Engineer: The target is a fimbrial protein from Rhizobium, possibly just one domain of it: MGQSYNLNADCTAATMPSIKLVQPPAHGSVEFVSEKILSHYPTGAPQIRCNSRKSPGVSEYYTSNSRYSGKDMYKVRVTYGEGTIKDVTVNINVRKK

The starting nanobody, numbered sequentially along its chain, is: QVQLVESGGGLVQAGGSLRLSCAASGISVRDSDLAWYRQDPGKQRALVARINYFGQTKYDDSVKGRFTISRDNAKNTVHLQMNSLKPEDTAVYYCNALRFADLDEYWGQGTQVTVSS

Here is the predicted structure of the unmutated complex.
Amino acid sequence: MGQSYNLNADCTAATMPSIKLVQPPAHGSVEFVSEKILSHYPTGAPQIRCNSRKSPGVSEYYTSNSRYSGKDMYKVRVTYGEGTIKDVTVNINVRKK
Amino acid sequence: QVQLVESGGGLVQAGGSLRLSCAASGISVRDSDLAWYRQDPGKQRALVARINYFGQTKYDDSVKGRFTISRDNAKNTVHLQMNSLKPEDTAVYYCNALRFADLDEYWGQGTQVTVSS
């Protein structure tokens, strides 16, 4: 599960991140959920105080196809308001039950 | 102030179609997760369809293949295309928006859909 956020110093969302599923998983699905999440800004960032409370963000939830076990993967592209682009590959191991 | 105003409800015969519209003001449809809910008398509102900021959609099983949610960012509206209507689709339908910036949630006043056999 991945999480993305970009917060103002008052812990509101600064710019809505654009998240694209550029390669969907072969054996499952990914849902993007807008929800309050715990951020991880480094010491010295103006947003450090946001790390102690949940703030607006986006979570990625993977669900495997029924009865599937084994490897899967997907790729997302996150575009931030200042134009920074971040491509992330998410590798998944689905356990047998 | 945020306001959601539904329209397009009414009386229709089974097998017919309706297109519900929700006009938003004070909130951007582009920057929100949007949904349609239904409410039967004496029951809690139930999800019918939703579309998130990223364009992913989800539908209640009873409406899959018959209903389509969409948004029009230029007109700041969200729609529910209701095809192949059945009497059991009769309910009050509500527009719902979740603003991404602060996760505040907003509701319209509802529009009645009545499907006669």

Analyst: All structures and binding outcomes here are computed, with no experiment behind them.

Engineer: The first design puts arginine in place of the binder's Phe54 and tyrosine in place of Phe100. In CDR2, Phe54 rests on the target's Ile19, Phe32 and Val58; in CDR3, Phe100 covers target Ala13, Met16, Ser34, Gly57 and Val58. What happens?

Analyst: Predicted affinity falls, and no reliable pose emerges. Both changes bring polar groups to largely greasy surfaces, so either could be responsible. The start remains the running best.

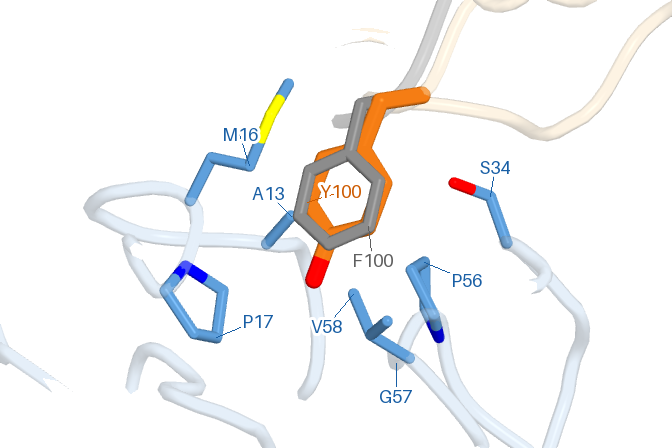
Tyrosine in place of Phe100 near target Met16, Ser34 and Val58, with the old side chain gray, the new orange and target residues blue. These views use one predicted model apiece and draw its polar contacts as dashes; the text follows the consensus of the predictions, so the two can differ.

Engineer: What about methionine in place of Phe54, with glutamate in place of CDR3's Ala101, whose backbone hydrogen-bonds to that of target Ala13?

Analyst: Predicted affinity rises sharply, making this the running best. Met54 lies against target Ser18 and Ile19, and Glu101 keeps the backbone bond. Binder Tyr53 gains contact with target Pro17 and Val58, while binder Asn52 and Gln56 lose backbone hydrogen bonds to the target. Flexible methionine may let CDR2 settle differently, though neither change is isolated.

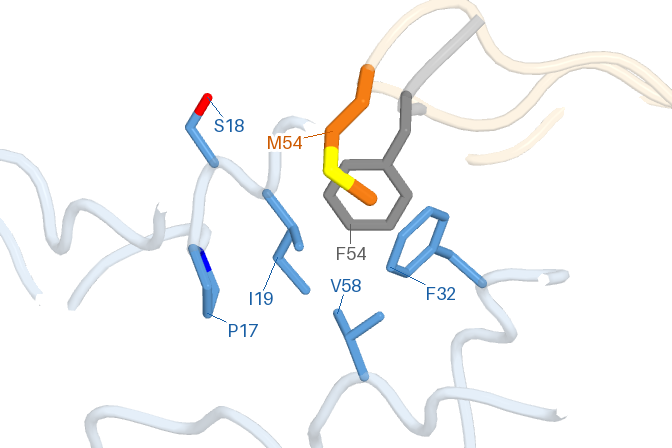
Methionine in place of Phe54, beside target Ser18, Ile19 and Phe32.

Engineer: With those carried forward, how does phenylalanine do in place of Leu103, a CDR3 residue touching target Glu35, Lys36 and Pro56?

Analyst: It is predicted to weaken binding greatly, leaving the pose uncertain. A rigid ring probably fits poorly where branched leucine sits.

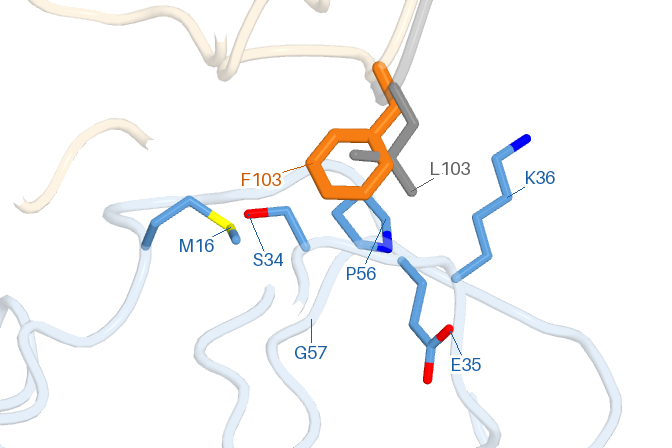
Phenylalanine in place of Leu103, near target Glu35, Lys36 and Pro56.

Engineer: Take phenylalanine in place of Leu98, which grazes target Ser34, and leucine in place of Phe100, which now also reaches target Pro17 and Pro56.

Analyst: Predicted affinity is about the same, so the running best stands. Phe98 has no lasting contact and Leu100 keeps only target Met16. Binder Met54 and Glu101 pick up target Phe32 and Thr12, respectively, which may compensate.

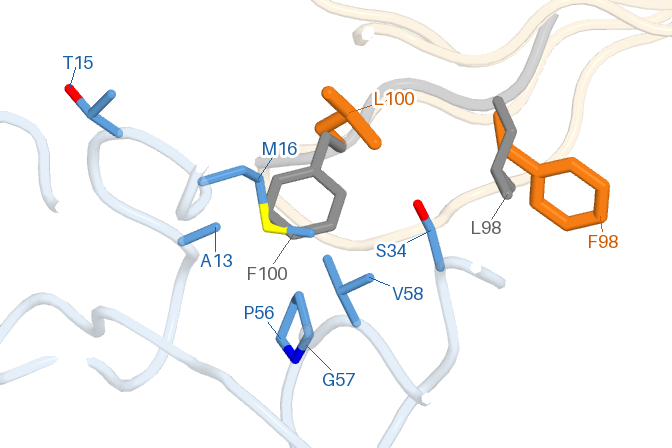
Leucine in place of Phe100 and phenylalanine in place of Leu98, near target Met16 and Ser34.

Engineer: And arginine in place of CDR2's Lys58, which forms a salt bridge with target Glu31?

Analyst: Predicted binding holds steady, and we keep lysine. Arginine preserves the bridge, suggesting either positive side chain serves.

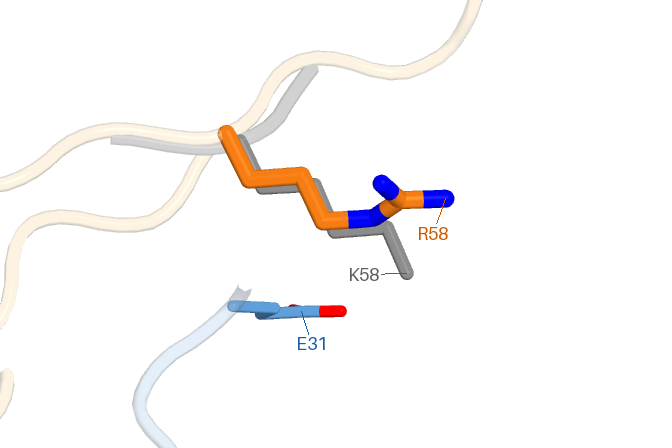
Arginine in place of Lys58, beside target Glu31.

Engineer: Next come tyrosine in place of Asn52 and proline in place of Leu98. The old residues only brush target Phe32 and Ser34, respectively.

Analyst: That pair is expected to hurt badly, and the binder finds no dependable placement. Tyrosine may crowd the target's strand, or proline may distort the base of CDR3.

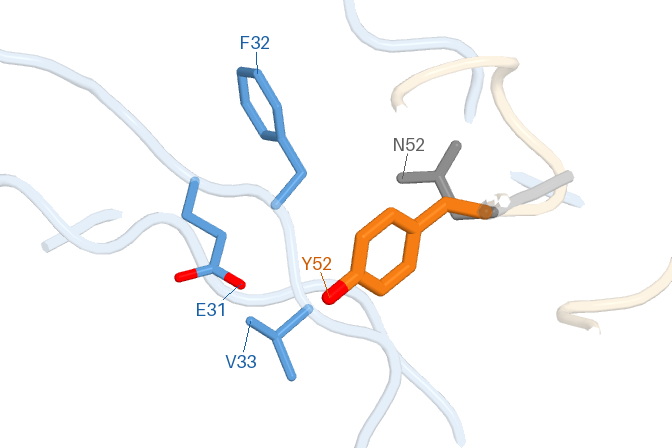
Tyrosine in place of Asn52, overlaid on the earlier pose near target Glu31, Phe32 and Val33.

Engineer: What of threonine in place of CDR1's Asp33, which hydrogen-bonds to target Ser34, plus glutamine in place of Phe100 on its patch around target Met16?

Analyst: Predicted affinity is far lower, with no trustworthy pose. Polar glutamine plausibly covers that patch poorly, but threonine may share the blame.

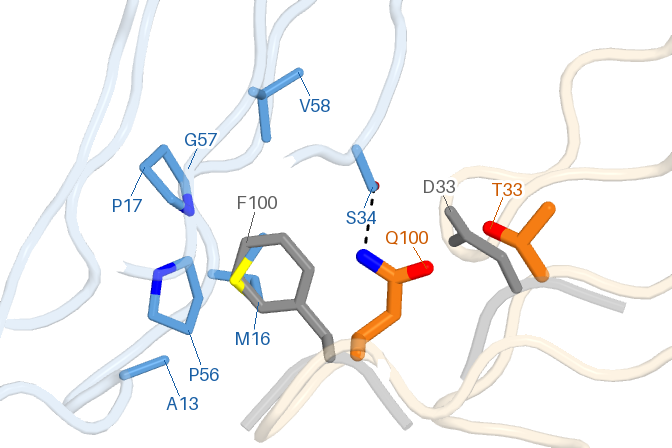
Glutamine in place of Phe100 and threonine in place of Asp33, near target Met16 and Ser34.

Engineer: Suppose glycine goes in place of the binder's Asp31, which touches target Met16, and phenylalanine in place of Met54, beside target Ser18 and Ile19.

Analyst: This is predicted to diminish binding severely, and the pose is unresolved. Restoring the ring may undo the earlier gain, while glycine could loosen CDR1.

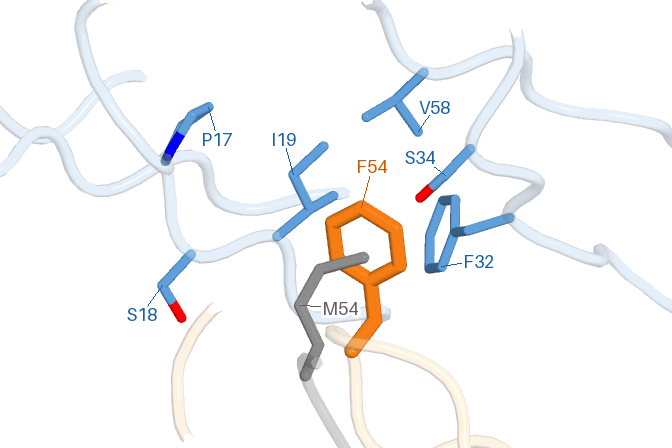
Phenylalanine in place of Met54, near target Ser18, Ile19 and Phe32.

Engineer: How about just tyrosine in place of Asp33, the partner of target Ser34?

Analyst: Predicted affinity drops steeply, without a convincing pose. The ring is probably too bulky beside that target strand.

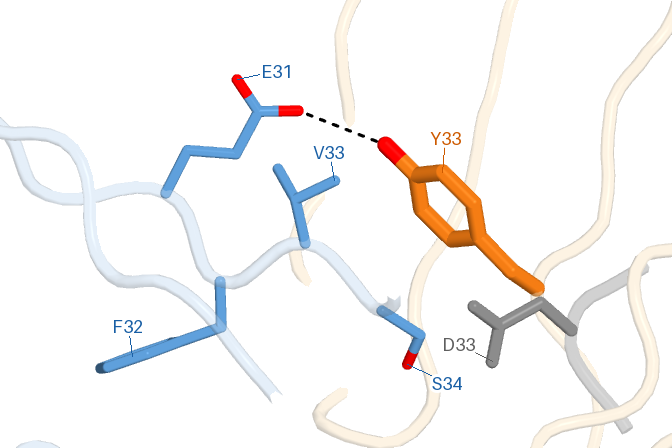
Tyrosine in place of Asp33, near target Phe32, Val33 and Ser34.

Engineer: And glutamate alone in place of Phe100, which spans target Met16, Pro17, Pro56 and their neighbors?

Analyst: It is expected to hurt. Glu100 only skims target Ala13, Thr15, Met16 and Pro56. A carboxylate likely prefers water to this mostly nonpolar surface.

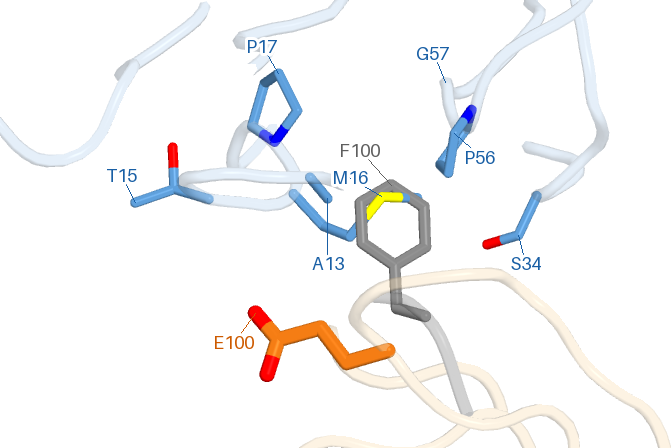
Glutamate in place of Phe100, near target Ala13, Thr15, Met16 and Pro56.

Engineer: What about the opposite charge on that patch, arginine in place of Phe100?

Analyst: Predicted affinity is much lower. Arg100 touches target Met16 and hydrogen-bonds to Ser34 and the Pro17 backbone, but the binder shifts and its Tyr53 loses its bond to Pro17. New hydrogen bonds apparently cannot replace hydrophobic cover here.

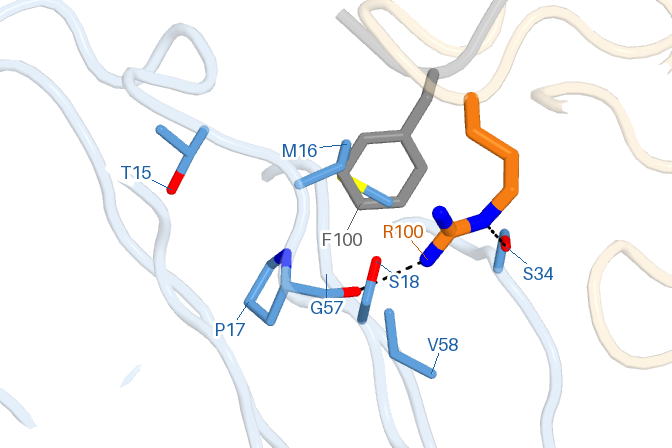
Arginine in place of Phe100, near target Met16, Pro17 and Ser34.

Engineer: Consider phenylalanine in place of Tyr53 and threonine in place of Leu98. Tyr53 contacts target Met16, Pro17 and Val58, bonding to Pro17's backbone; Leu98 grazes target Ser34.

Analyst: Together they are predicted to weaken binding greatly, and no clear pose forms. Phenylalanine keeps the bulk without the hydrogen bond, and threonine might unsettle CDR3, but their effects can't be separated.

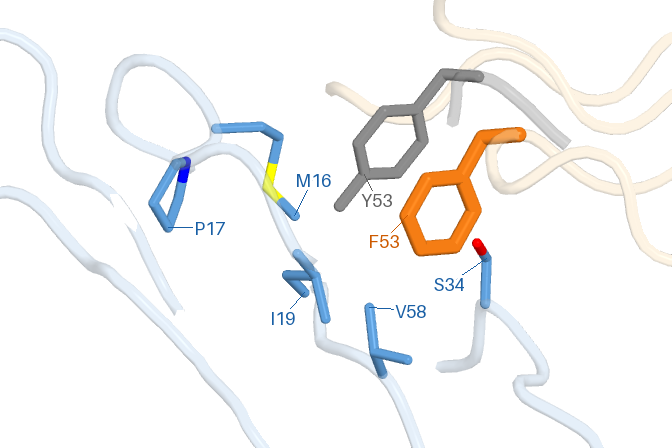
Phenylalanine in place of Tyr53, near target Met16, Pro17 and Val58.

Engineer: Now lysine in place of CDR2's Arg50, salt-bridged to target Glu31, and tyrosine in place of Leu103, against target Glu35, Lys36 and Pro56?

Analyst: Predicted affinity plunges, and the placement is unreliable. A ring at 103 again seems a poor fit, so lysine's own effect stays unknown.

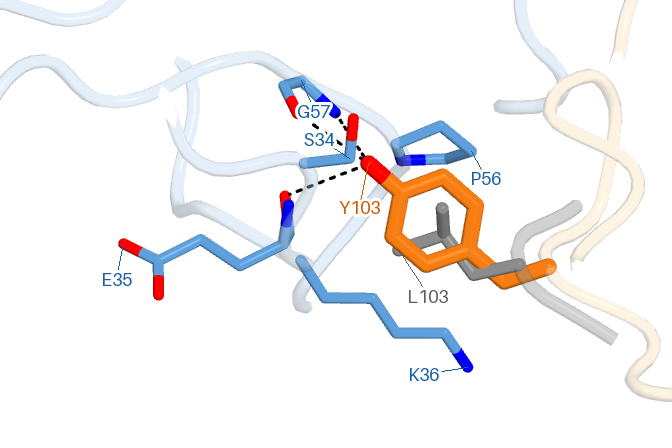
Tyrosine in place of Leu103, near target Glu35, Lys36 and Pro56.

Engineer: What does phenylalanine do in place of Glu101, which holds target Ala13 backbone to backbone?

Analyst: It is predicted to boost binding and becomes the running best. Phe101 lies on target Ala13, Thr15 and Met16, although binder Phe100 lets go of target Val58. The ring likely buries loop surface that glutamate leaves exposed.

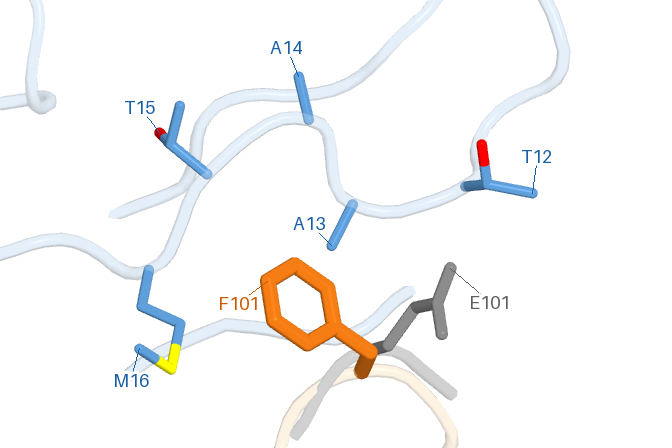
Phenylalanine in place of Glu101, beside target Ala13, Thr15 and Met16.

Engineer: From there, take isoleucine in place of Asp31, on target Met16, and valine in place of Gln56, which touches target Phe32 and bonds to Ile19's backbone.

Analyst: Those changes are expected to hurt considerably. Neither new residue keeps a stable contact. Valine is short and has no side-chain hydrogen bonding, which may matter, though isoleucine could also contribute.

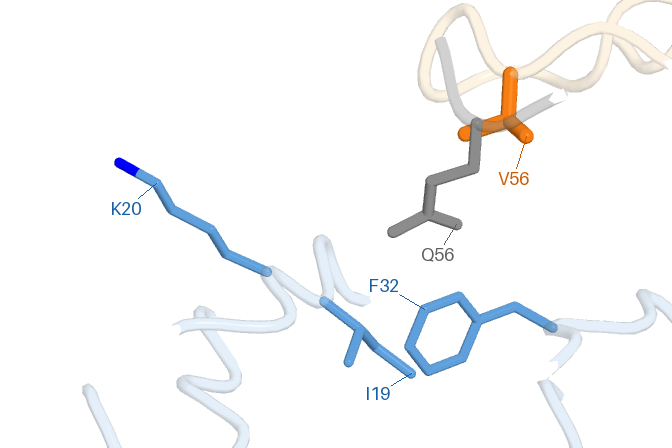
Valine in place of Gln56, near target Ile19, Lys20 and Phe32.

Engineer: And glutamine in place of Arg50, the partner of target Glu31, with lysine in place of Met54, on target Ser18 and Ile19?

Analyst: Predicted affinity falls a long way. Gln50 hardly reaches target Glu31, while Lys54 touches target Phe32 and bonds to Ile19's backbone. Both the lost salt bridge and a charge on a greasy patch are plausible costs.

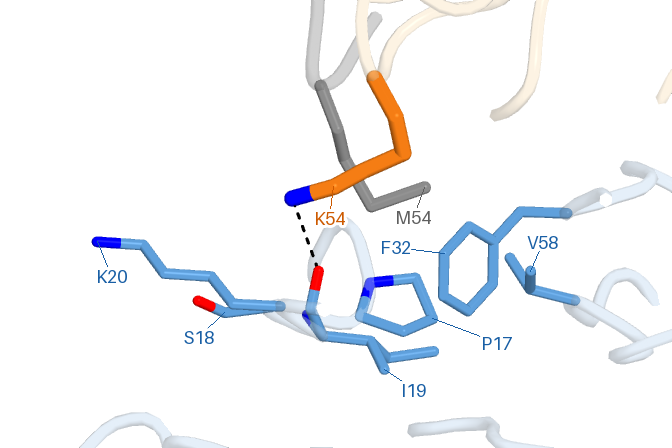
Lysine in place of Met54, near target Ser18, Ile19 and Phe32.

Engineer: How about glutamate in place of Asp31 and alanine in place of Tyr53? Both old residues touch target Met16, and Tyr53 also holds target Pro17 and Val58.

Analyst: The pair is predicted to strengthen binding, giving a new running best. Both new residues touch target Met16. Binder Met54 gains target Met16 and Phe32, and binder Gln56 trades its bond to target Ile19 for one to Val30, while binder Asp33 loses its bond to target Ser34. Removing the ring may let CDR2 nestle closer, but glutamate could deserve credit too.

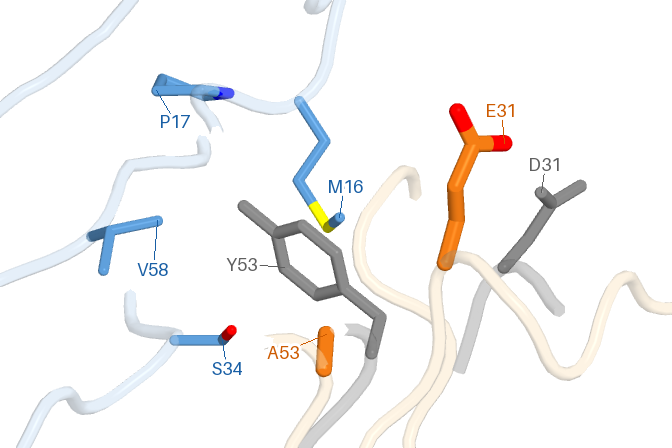
Alanine in place of Tyr53 and glutamate in place of Asp31, near target Met16 and Pro17.

Engineer: Building on that, what of glycine in place of Phe100, on the patch around target Met16, and arginine in place of Phe101, on target Ala13 and Thr15?

Analyst: Predicted affinity is far lower, and no credible pose remains. Losing both rings probably strips away much of CDR3's hydrophobic grip.

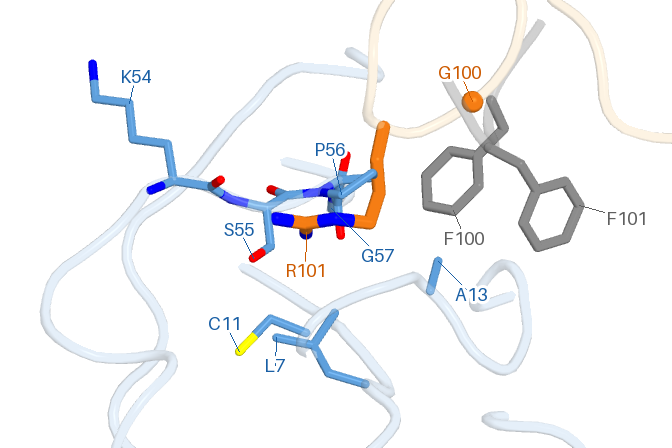
Glycine in place of Phe100 and arginine in place of Phe101, overlaid on the earlier pose near target Ala13, Pro56 and Gly57.

Engineer: And arginine in place of Leu98, at the edge of target Ser34, with histidine in place of Phe101, on target Ala13 and Thr15?

Analyst: This is predicted to diminish binding markedly. Arg98 still only brushes target Ser34, while His101 touches target Thr12 and hydrogen-bonds to Ala13's backbone. The contacts don't explain so large a drop.

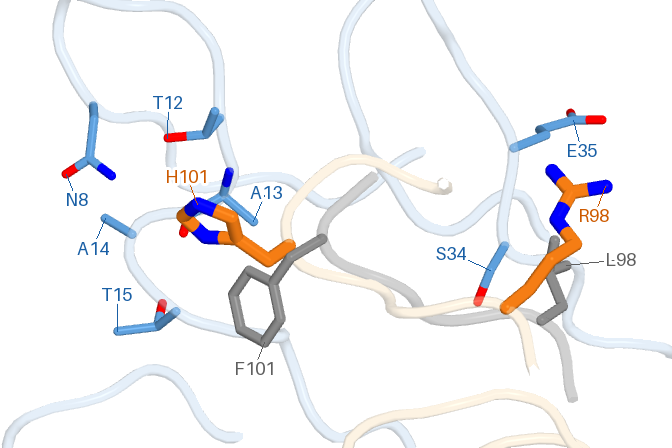
Histidine in place of Phe101 and arginine in place of Leu98, near target Thr12, Ala13 and Ser34.

Engineer: Which design is best overall?

Analyst: The one carrying Glu31, Ala53, Met54 and Phe101. Its interface is confidently modelled, and its predicted affinity is far higher than the start's: QVQLVESGGGLVQAGGSLRLSCAASGISVRESDLAWYRQDPGKQRALVARINAMGQTKYDDSVKGRFTISRDNAKNTVHLQMNSLKPEDTAVYYCNALRFFDLDEYWGQGTQVTVSS

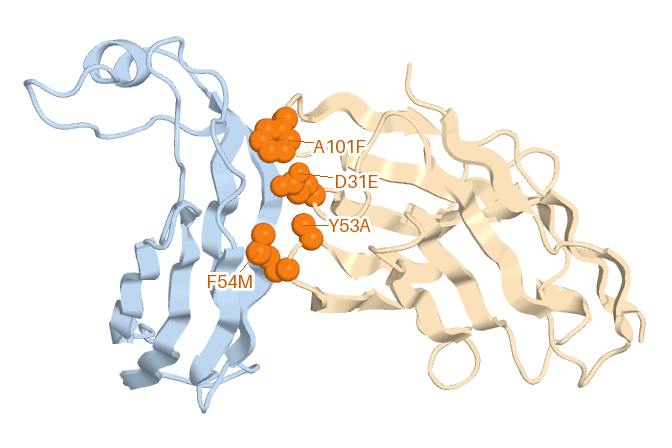
The final complex, with the target pale blue, the binder pale orange and side chains differing from the start as orange spheres.

Engineer: What does this target want from a binder?

Analyst: The predictions favor hydrophobic cover around target Met16. In the binder, Phe100 spans that patch, Phe101 covers the adjoining loop, and Leu103 fits against target Ser34 through Lys36 and Pro56. Flexible Met54 reaches target Ile19 and Phe32, with small Ala53 and Glu31 on Met16, though those three arrive through paired changes.

Along the target's neighboring strand, they favor polar partners: binder Arg50 for target Glu31, and binder Asn52 and Gln56 for the backbone at target Val30 and Phe32. Binder position 58 accepts lysine or arginine.

The clearest things to avoid are charge at binder position 100 and aromatic rings at 33 or 103. Positive charge at 54 and polar replacements for Phe101 also look unfavorable, but only on evidence from paired changes.